Interviewer: The target is a bacterial DUF2958 domain-containing protein, with this sequence: MNRLITPEFIAECQAYPLGSQSKSDNPEVVAKFFDSYGSASWYVIELDPEQEMAFGYVTGLQQDELGYFSISELASIIHPTLQVPRIEQDAYFSKCRLNEVK

The starting minibinder is: SMAEKILEIIEILEDAYKRNRGRPELAERIKQQGIDLAKEVFSEEGLKEFGPSEEELKEIKESLRNFAKLSGAEEEIEKVLN

Structure prediction before any mutation:
Amino acid sequence: MNRLITPEFIAECQAYPLGSQSKSDNPEVVAKFFDSYGSASWYVIELDPEQEMAFGYVTGLQQDELGYFSISELASIIHPTLQVPRIEQDAYFSKCRLNEVK
Amino acid sequence: SMAEKILEIIEILEDAYKRNRGRPELAERIKQQGIDLAKEVFSEEGLKEFGPSEEELKEIKESLRNFAKLSGAEEEIEKVLN
């Protein structure tokens, strides 16, 4: 289990497995990761904790888009100059609807 | 050069501190990263390995002092720069 897959994060996502919000046009966003050294954010809508895969909304890269992303890949992103992990979970994020972060 | 790399690291830490002021735990971690950099560069081993010119040292000290003011690390960083 990687540093970003915490008991707290799992608990936040436990009601939202992959596919669980597929019928909603405006799903719940249940957690957020962000680049502490840049502008990118990963908003988590659904999670498979065993595969460490999320479905969500990614902003602050070239385009804002829905998609799948690996939490283990986020945990492995290292700042090339500082040689430290750069992606953190936003401890001050409150659950909201997707349209509130667009 | 090593001096350019160190100055780049300090600049990155300053920007990171500014963007994360609203997250006290992360801001404190960034502050500590700057303190640790100062300790590493200005250690006996660091200065020997780095081999900086007097002008390079002046630039690095000035940059670290600016970071110290920004982050509140003045006490820890000045201990190192003496």
């Amino acid at each position: 289990m990687n540093r970003l897959i915490t008991p707290e994060f799992i608990a936040e996502c436990q009601a939202y497995p992959l596919g669980s919000q597929s019928k909603s046009d405006n799903p719940e966003v249940v957690a957020k990761f962000f680049d502490s050294y840049g502008s990118a954010s990963w908003y988590v809508i659904e999670l498979d904790p065993e595969q460490e895969m999320a479905f969500g909304y990614v902003t602050g890269l070239q385009q804002d888009e829905l998609g799948y992303f690996s939490i283990s890949e986020l945990a492995s992103i290292i700042h090339p100059t500082l040689q430290v992990p750069r992606i953190e979970q936003d401890a001050y994020f409150s659950k909201c609807r997707l349209n509130e972060v667009k | 050069s090593m001096a350019e790399k160190i100055l780049e690291i300090i600049e990155i830490l300053e920007d990171a501190y500014k963007r994360n002021r609203g997250r006290p735990e992360l801001a404190e971690r960034i502050k500590q990263q700057g303190i640790d950099l100062a300790k590493e560069v200005f250690s006996e081993e660091g200065l020997k390995e780095f081999g900086p010119s007097e002008e390079e040292l002046k630039e690095i000290k000035e940059s670290l002092r600016n970071f110290a003011k920004l982050s509140g690390a003045e006490e820890e960083i000045e201990k190192v720069l003496n």

Designer: All structures and outcomes here are computed, and none has experimental confirmation.

Interviewer: The first step gives the binder serine in place of Arg23 and proline in place of Ile30. Keep it or drop it?

Designer: Drop it; predicted binding suffers. Arg23, in a loop, lies against the target's Phe34 and Tyr92 and forms a salt bridge with its Asp90, despite the like-charged Lys32 nearby. Serine lacks that reach and charge, while proline may distort helix 2. The variant has no reliable placement, and either substitution could be responsible.

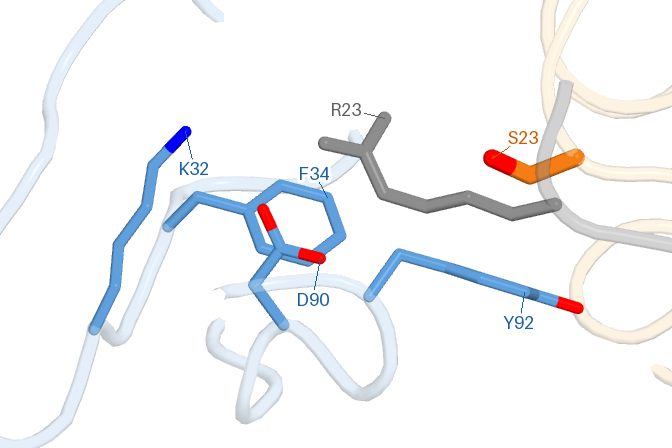
Serine replacing Arg23, overlaid on the earlier pose near Lys32, Phe34, Asp90 and Tyr92, with the old side chain gray, the new orange and target residues blue. These views use one predicted model apiece and draw its polar contacts as dashes; the description keeps to bonds found in a majority of the models.

Interviewer: Take leucine in place of Lys5 with glutamine in place of Ala16. Stronger binder, weaker binder or no change?

Designer: Weaker, by prediction. Both sit in helix 1, where Lys5 makes no lasting target contact and Ala16 nestles against the target's Tyr37. Glutamine may crowd that ring, though the paired substitutions and uncertain pose leave the cause open.

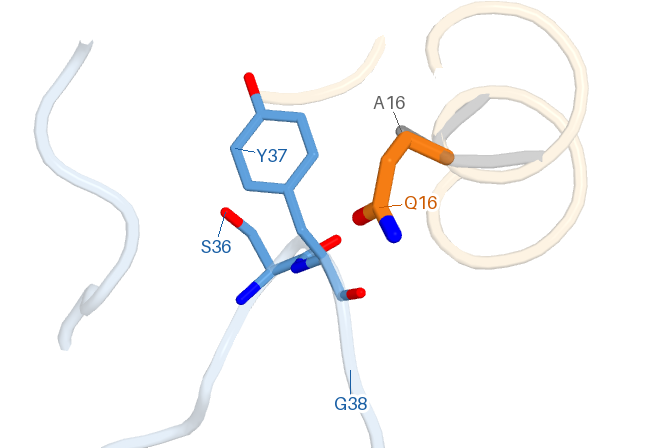
Glutamine replacing Ala16, overlaid on the earlier pose beside target Ser36, Tyr37 and Gly38.

Interviewer: Is glutamate in place of Lys5 beneficial for engaging the target?

Designer: No, it is predicted to be inconsequential. Neither side chain holds onto the target, which may explain why reversing the charge matters little. The binder's Arg19 loses its packing against target Tyr37 without evident cost. The starting design remains the reference.

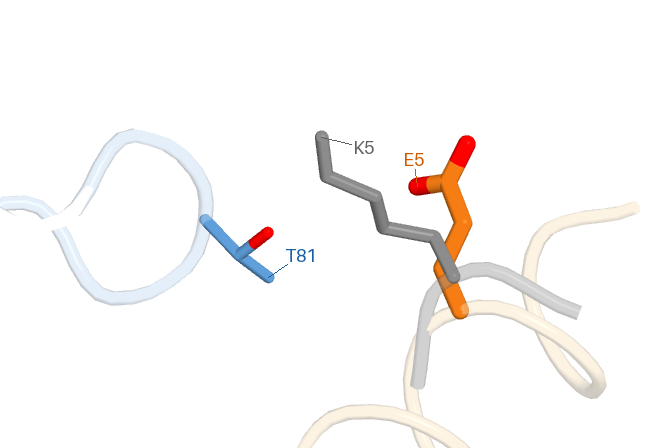
Glutamate replacing Lys5, with target Thr81.

Interviewer: Would phenylalanine in place of Glu8, plus valine in place of Ala16, strengthen the grip?

Designer: No, the modelled grip weakens, and the pose becomes uncertain. Glu8, in helix 1, only grazes the target's Thr81. Branched valine may be too bulky beside the target's Tyr37, but I can't separate its effect from the phenylalanine's.

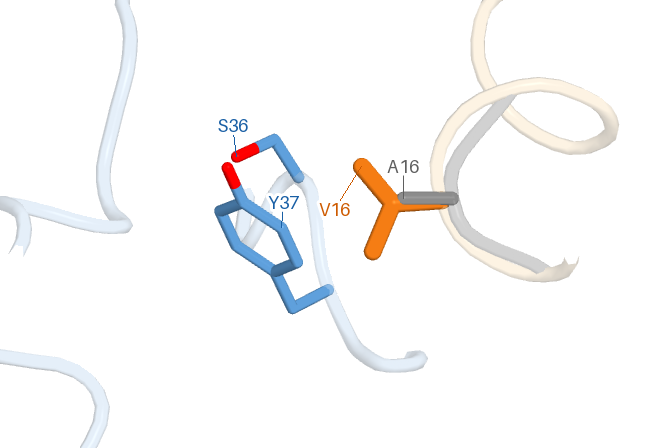
Valine replacing Ala16, overlaid on the earlier pose beside target Ser36 and Tyr37.

Interviewer: Would you keep or drop methionine in place of Gln33?

Designer: Keep it; predicted binding improves greatly. Gln33, in helix 2, hydrogen-bonds to the target's Tyr37, whereas methionine rests against its Val84. A flexible, nonpolar side chain apparently gains more by covering that hydrophobic loop residue than the hydrogen bond provides. This becomes the reference.

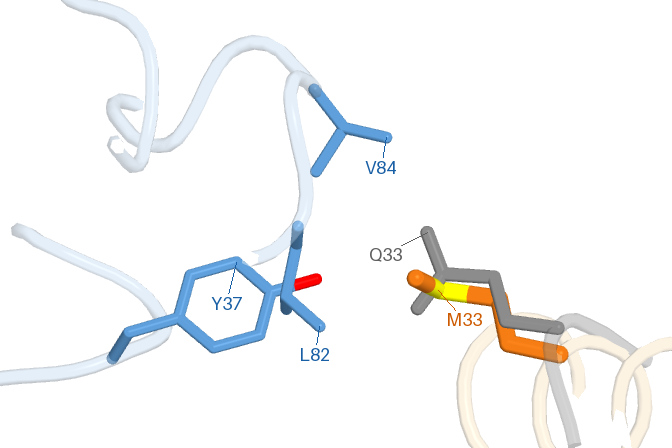
Methionine replacing Gln33, with target Tyr37, Leu82 and Val84.

Interviewer: How would you classify aspartate in place of Glu8 with glutamate in place of Arg19?

Designer: As a much weaker binder, computationally, with no dependable pose. In the reference, Glu8 leans on the target's Thr81. Arg19, also in helix 1, lies along the target's Tyr37 and Gly38 and hydrogen-bonds to the Gly38 backbone. Glutamate cannot donate that bond, and aspartate shortens the reach toward Thr81, so both could contribute.

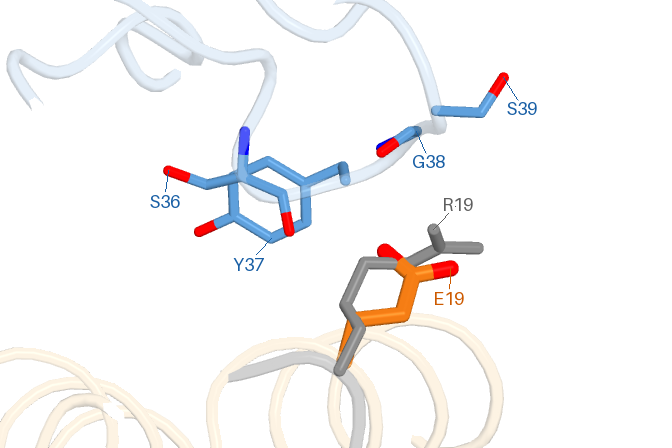
Glutamate replacing Arg19, overlaid on the earlier pose beside target Ser36, Tyr37, Gly38 and Ser39.

Interviewer: Does engagement benefit from threonine in place of Arg19 and histidine in place of Leu26?

Designer: No, the pair is predicted to be very detrimental. Threonine is probably too short to reach the target's Gly38 backbone, and histidine puts a polar ring where Leu26, in helix 2, meets the target's Phe34. With the placement unresolved, I can't apportion the loss.

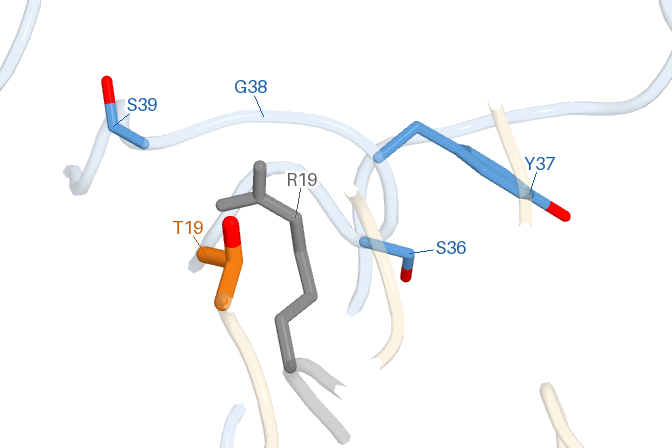
Threonine replacing Arg19, with target Ser36, Tyr37, Gly38 and Ser39.

Interviewer: Would threonine in place of Ala16 tighten the binder's hold?

Designer: No, the computed hold weakens sharply, and no convincing pose emerges. This substitution stands alone, so position 16 itself matters. The space against the target's Tyr37 seems to fit a methyl group and little more, consistent with the glutamine and valine variants.

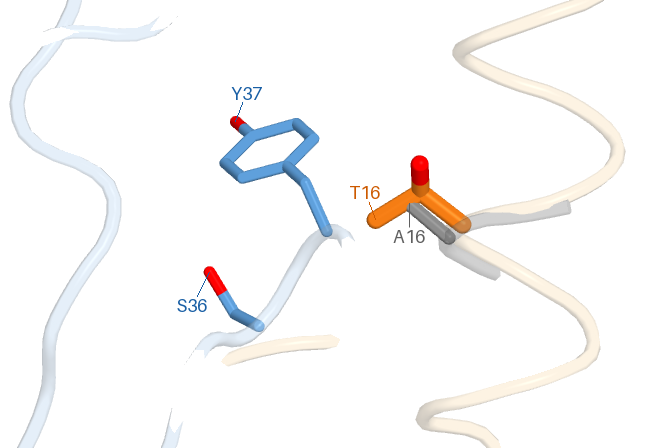
Threonine replacing Ala16, with target Ser36 and Tyr37.

Interviewer: Next is valine in place of Ile12. Keep or drop?

Designer: Drop it; modelled binding suffers badly. From helix 1, Ile12 touches the target's Tyr37, His79, Thr81 and Leu82. Valine, just one carbon smaller, retains only Leu82. That extra carbon appears to let isoleucine bridge these target loops.

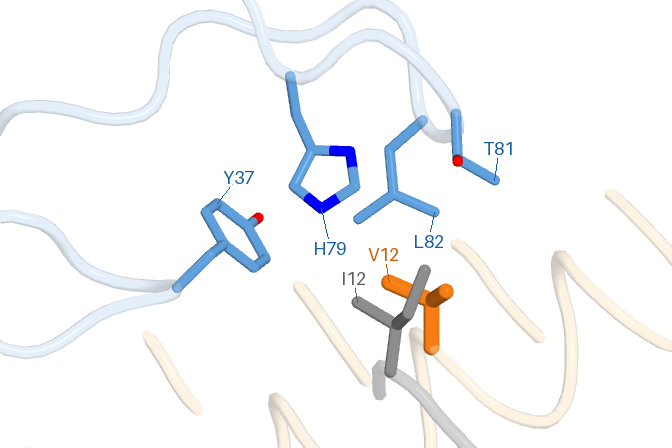
Valine replacing Ile12, with target Tyr37, His79, Thr81 and Leu82.

Interviewer: Serine in place of Arg23 now comes with lysine in place of Arg29. Stronger, weaker or unchanged?

Designer: Much weaker, the prediction says, with no trustworthy placement. Serine again gives up arginine's reach to the target's Asp90 and neighboring aromatic rings. Arg29, in helix 2, forms a salt bridge with the target's Glu88, which lysine could in principle preserve. I suspect the serine, but this step doesn't isolate it.

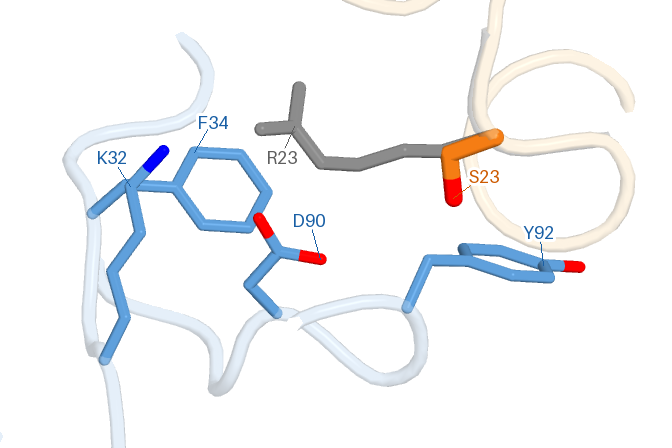
Serine replacing Arg23, with target Lys32, Phe34, Asp90 and Tyr92.

Interviewer: Can glutamine in place of Asn20, with alanine in place of Pro24, be regarded as beneficial?

Designer: No, the predicted effect is severely detrimental, leaving the pose in doubt. Asn20, in helix 1, hydrogen-bonds to the target's Ser36 backbone, and Pro24, at the start of helix 2, sits against its Tyr92. Longer glutamine may misplace the amide, while alanine lacks proline's ring and rigidity. Either could matter.

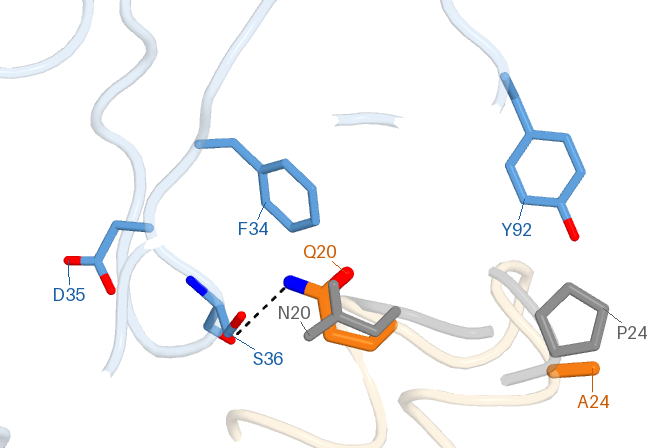
Glutamine replacing Asn20 and alanine replacing Pro24, with target Phe34, Asp35, Ser36 and Tyr92.

Interviewer: Would valine in place of Leu26 and lysine in place of Ile30 strengthen the grip?

Designer: Yes, the predicted grip strengthens. Position 26 trades leucine's contact with the target's Phe34 for valine's with its Glu88. Ile30 has no stable target contact, but lysine lies against the target's Tyr37, hydrogen-bonds to Ser36 and Tyr37, and forms a salt bridge with Glu88. Its long stem and charged tip seem suited to this aromatic and polar patch, although the gain belongs to the pair. Both join Met33 in the new reference.

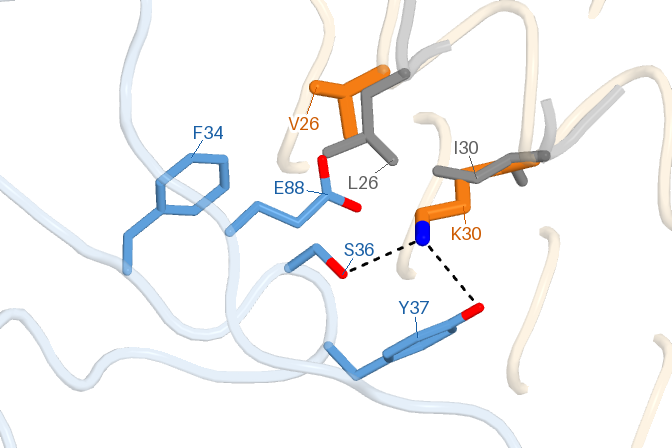
Valine replacing Leu26 and lysine replacing Ile30, with target Phe34, Ser36, Tyr37 and Glu88.

Interviewer: Would you keep lysine in place of Arg29 on its own?

Designer: Either way; predicted binding hardly shifts. Lysine preserves the salt bridge to the target's Glu88, although the binder's Lys30 loses its own. Either positive side chain seems adequate at 29, and the reference retains arginine.

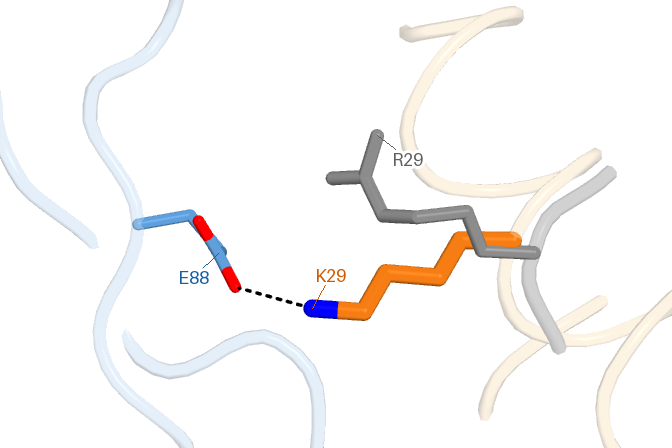
Lysine replacing Arg29, with target Glu88.

Interviewer: Where does aspartate in place of Glu11, with histidine in place of Arg23, fall: stronger, weaker or unchanged?

Designer: Far weaker in the prediction, without a credible pose. Histidine is shorter than arginine and mostly neutral, so it is a poor candidate for the salt bridge to the target's Asp90. Glu11, in helix 1, has no persistent target contact, but that doesn't rule it out.

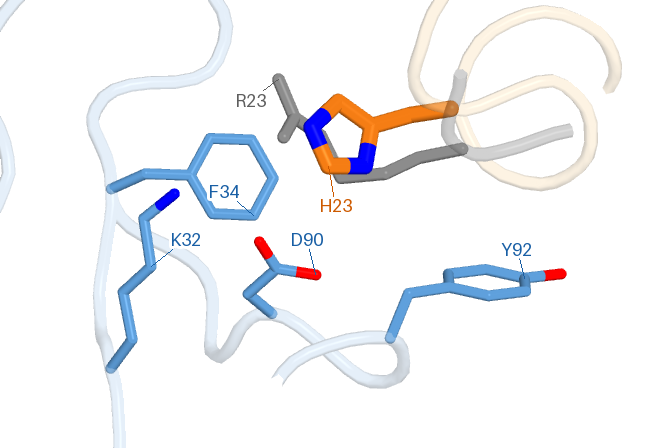
Histidine replacing Arg23, overlaid on the earlier pose near target Lys32, Phe34, Asp90 and Tyr92.

Interviewer: Is aspartate in place of Glu11 beneficial by itself?

Designer: No, it is computed to be highly detrimental, again with an uncertain pose. The contacts don't explain this. Aspartate favors helices less than glutamate and might unsettle helix 1. It also means the previous loss can't be pinned on histidine.

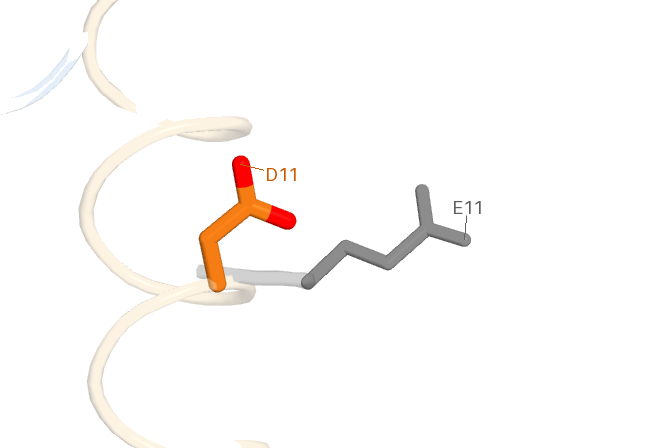
Aspartate replacing Glu11, overlaid on the earlier pose, with no target residue close enough to draw.

Interviewer: Would leucine in place of Ile12 give a firmer grip?

Designer: No, the modelled grip is far weaker, and the binder finds no clear placement. Leucine matches isoleucine's size but branches differently. Taken with valine, this suggests that the site between the target's Tyr37, His79, Thr81 and Leu82 demands both volume and shape.

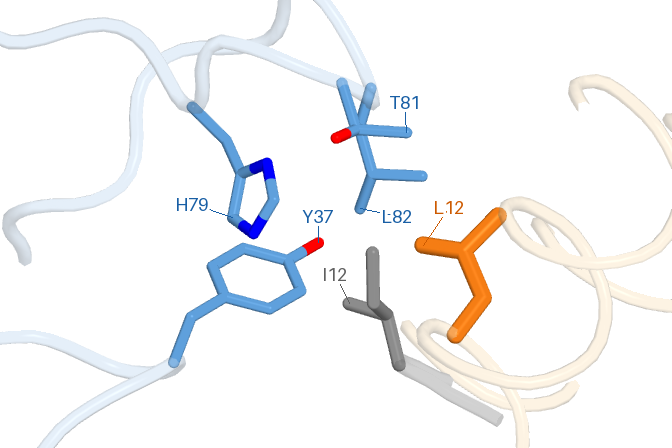
Leucine replacing Ile12, overlaid on the earlier pose among target Tyr37, His79, Thr81 and Leu82.

Interviewer: And methionine in place of Arg19: keep it or drop it?

Designer: Drop it; predicted binding falls steeply and the pose is unreliable. Methionine offers a long stem for the target's Tyr37 but cannot donate a hydrogen bond to its Gly38 backbone. Arginine seems to supply both reach and a donor, a combination glutamate and threonine also lack.

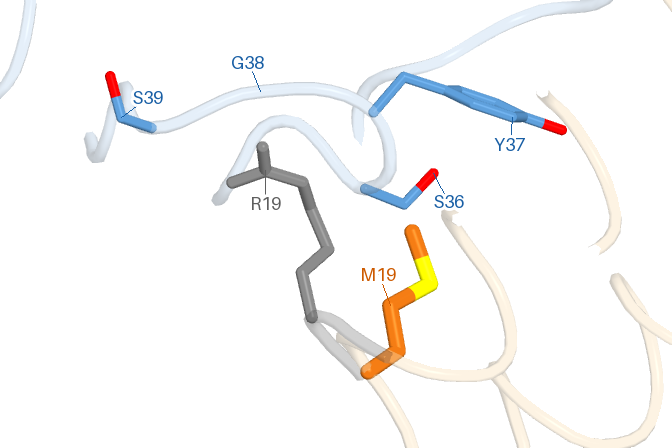
Methionine replacing Arg19, overlaid on the earlier pose beside target Ser36, Tyr37, Gly38 and Ser39.

Interviewer: Which design comes out best overall?

Designer: The one carrying Val26, Lys30 and Met33, with a confidently modelled interface and far better predicted binding than the start: SMAEKILEIIEILEDAYKRNRGRPEVAERKKQMGIDLAKEVFSEEGLKEFGPSEEELKEIKESLRNFAKLSGAEEEIEKVLN

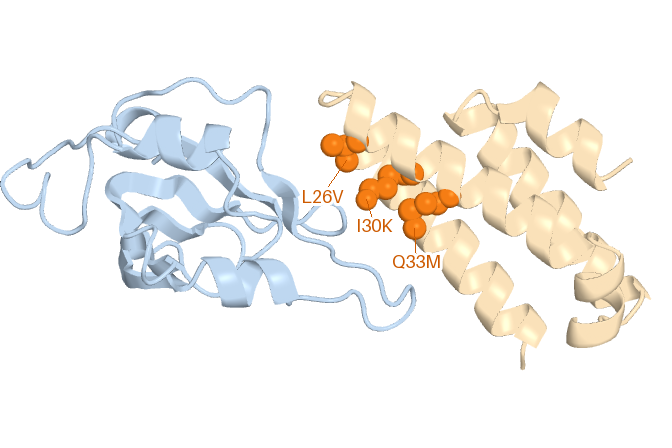
The final complex, with the target pale blue, the binder pale orange and the side chains that differ from the start as orange spheres.

Interviewer: What does this target want from a binder?

Designer: The predictions favor a close fit around the target's Tyr37 and Leu82. On binder helix 1, that means isoleucine at 12, little alanine at 16 and arginine at 19 reaching the target's Gly38 backbone, each supported by single substitutions. Binder Glu8, Ile9 and Asn20 add contacts with target Thr81, Leu82 and Ser36, respectively. Binder Arg23 and Pro24 meet the target's Tyr92, with Arg23 also reaching Phe34 and Asp90, though neither is tested alone.

On helix 2, they favor nonpolar methionine at 33 against the target's Val84, a positive charge at 29 for its Glu88, and valine at 26 together with lysine at 30. They argue against enlarging Ala16, shrinking or reshaping Ile12, removing Arg19's long hydrogen-bond donor, and shortening Glu11 to aspartate, even though that residue makes no lasting contact with the target.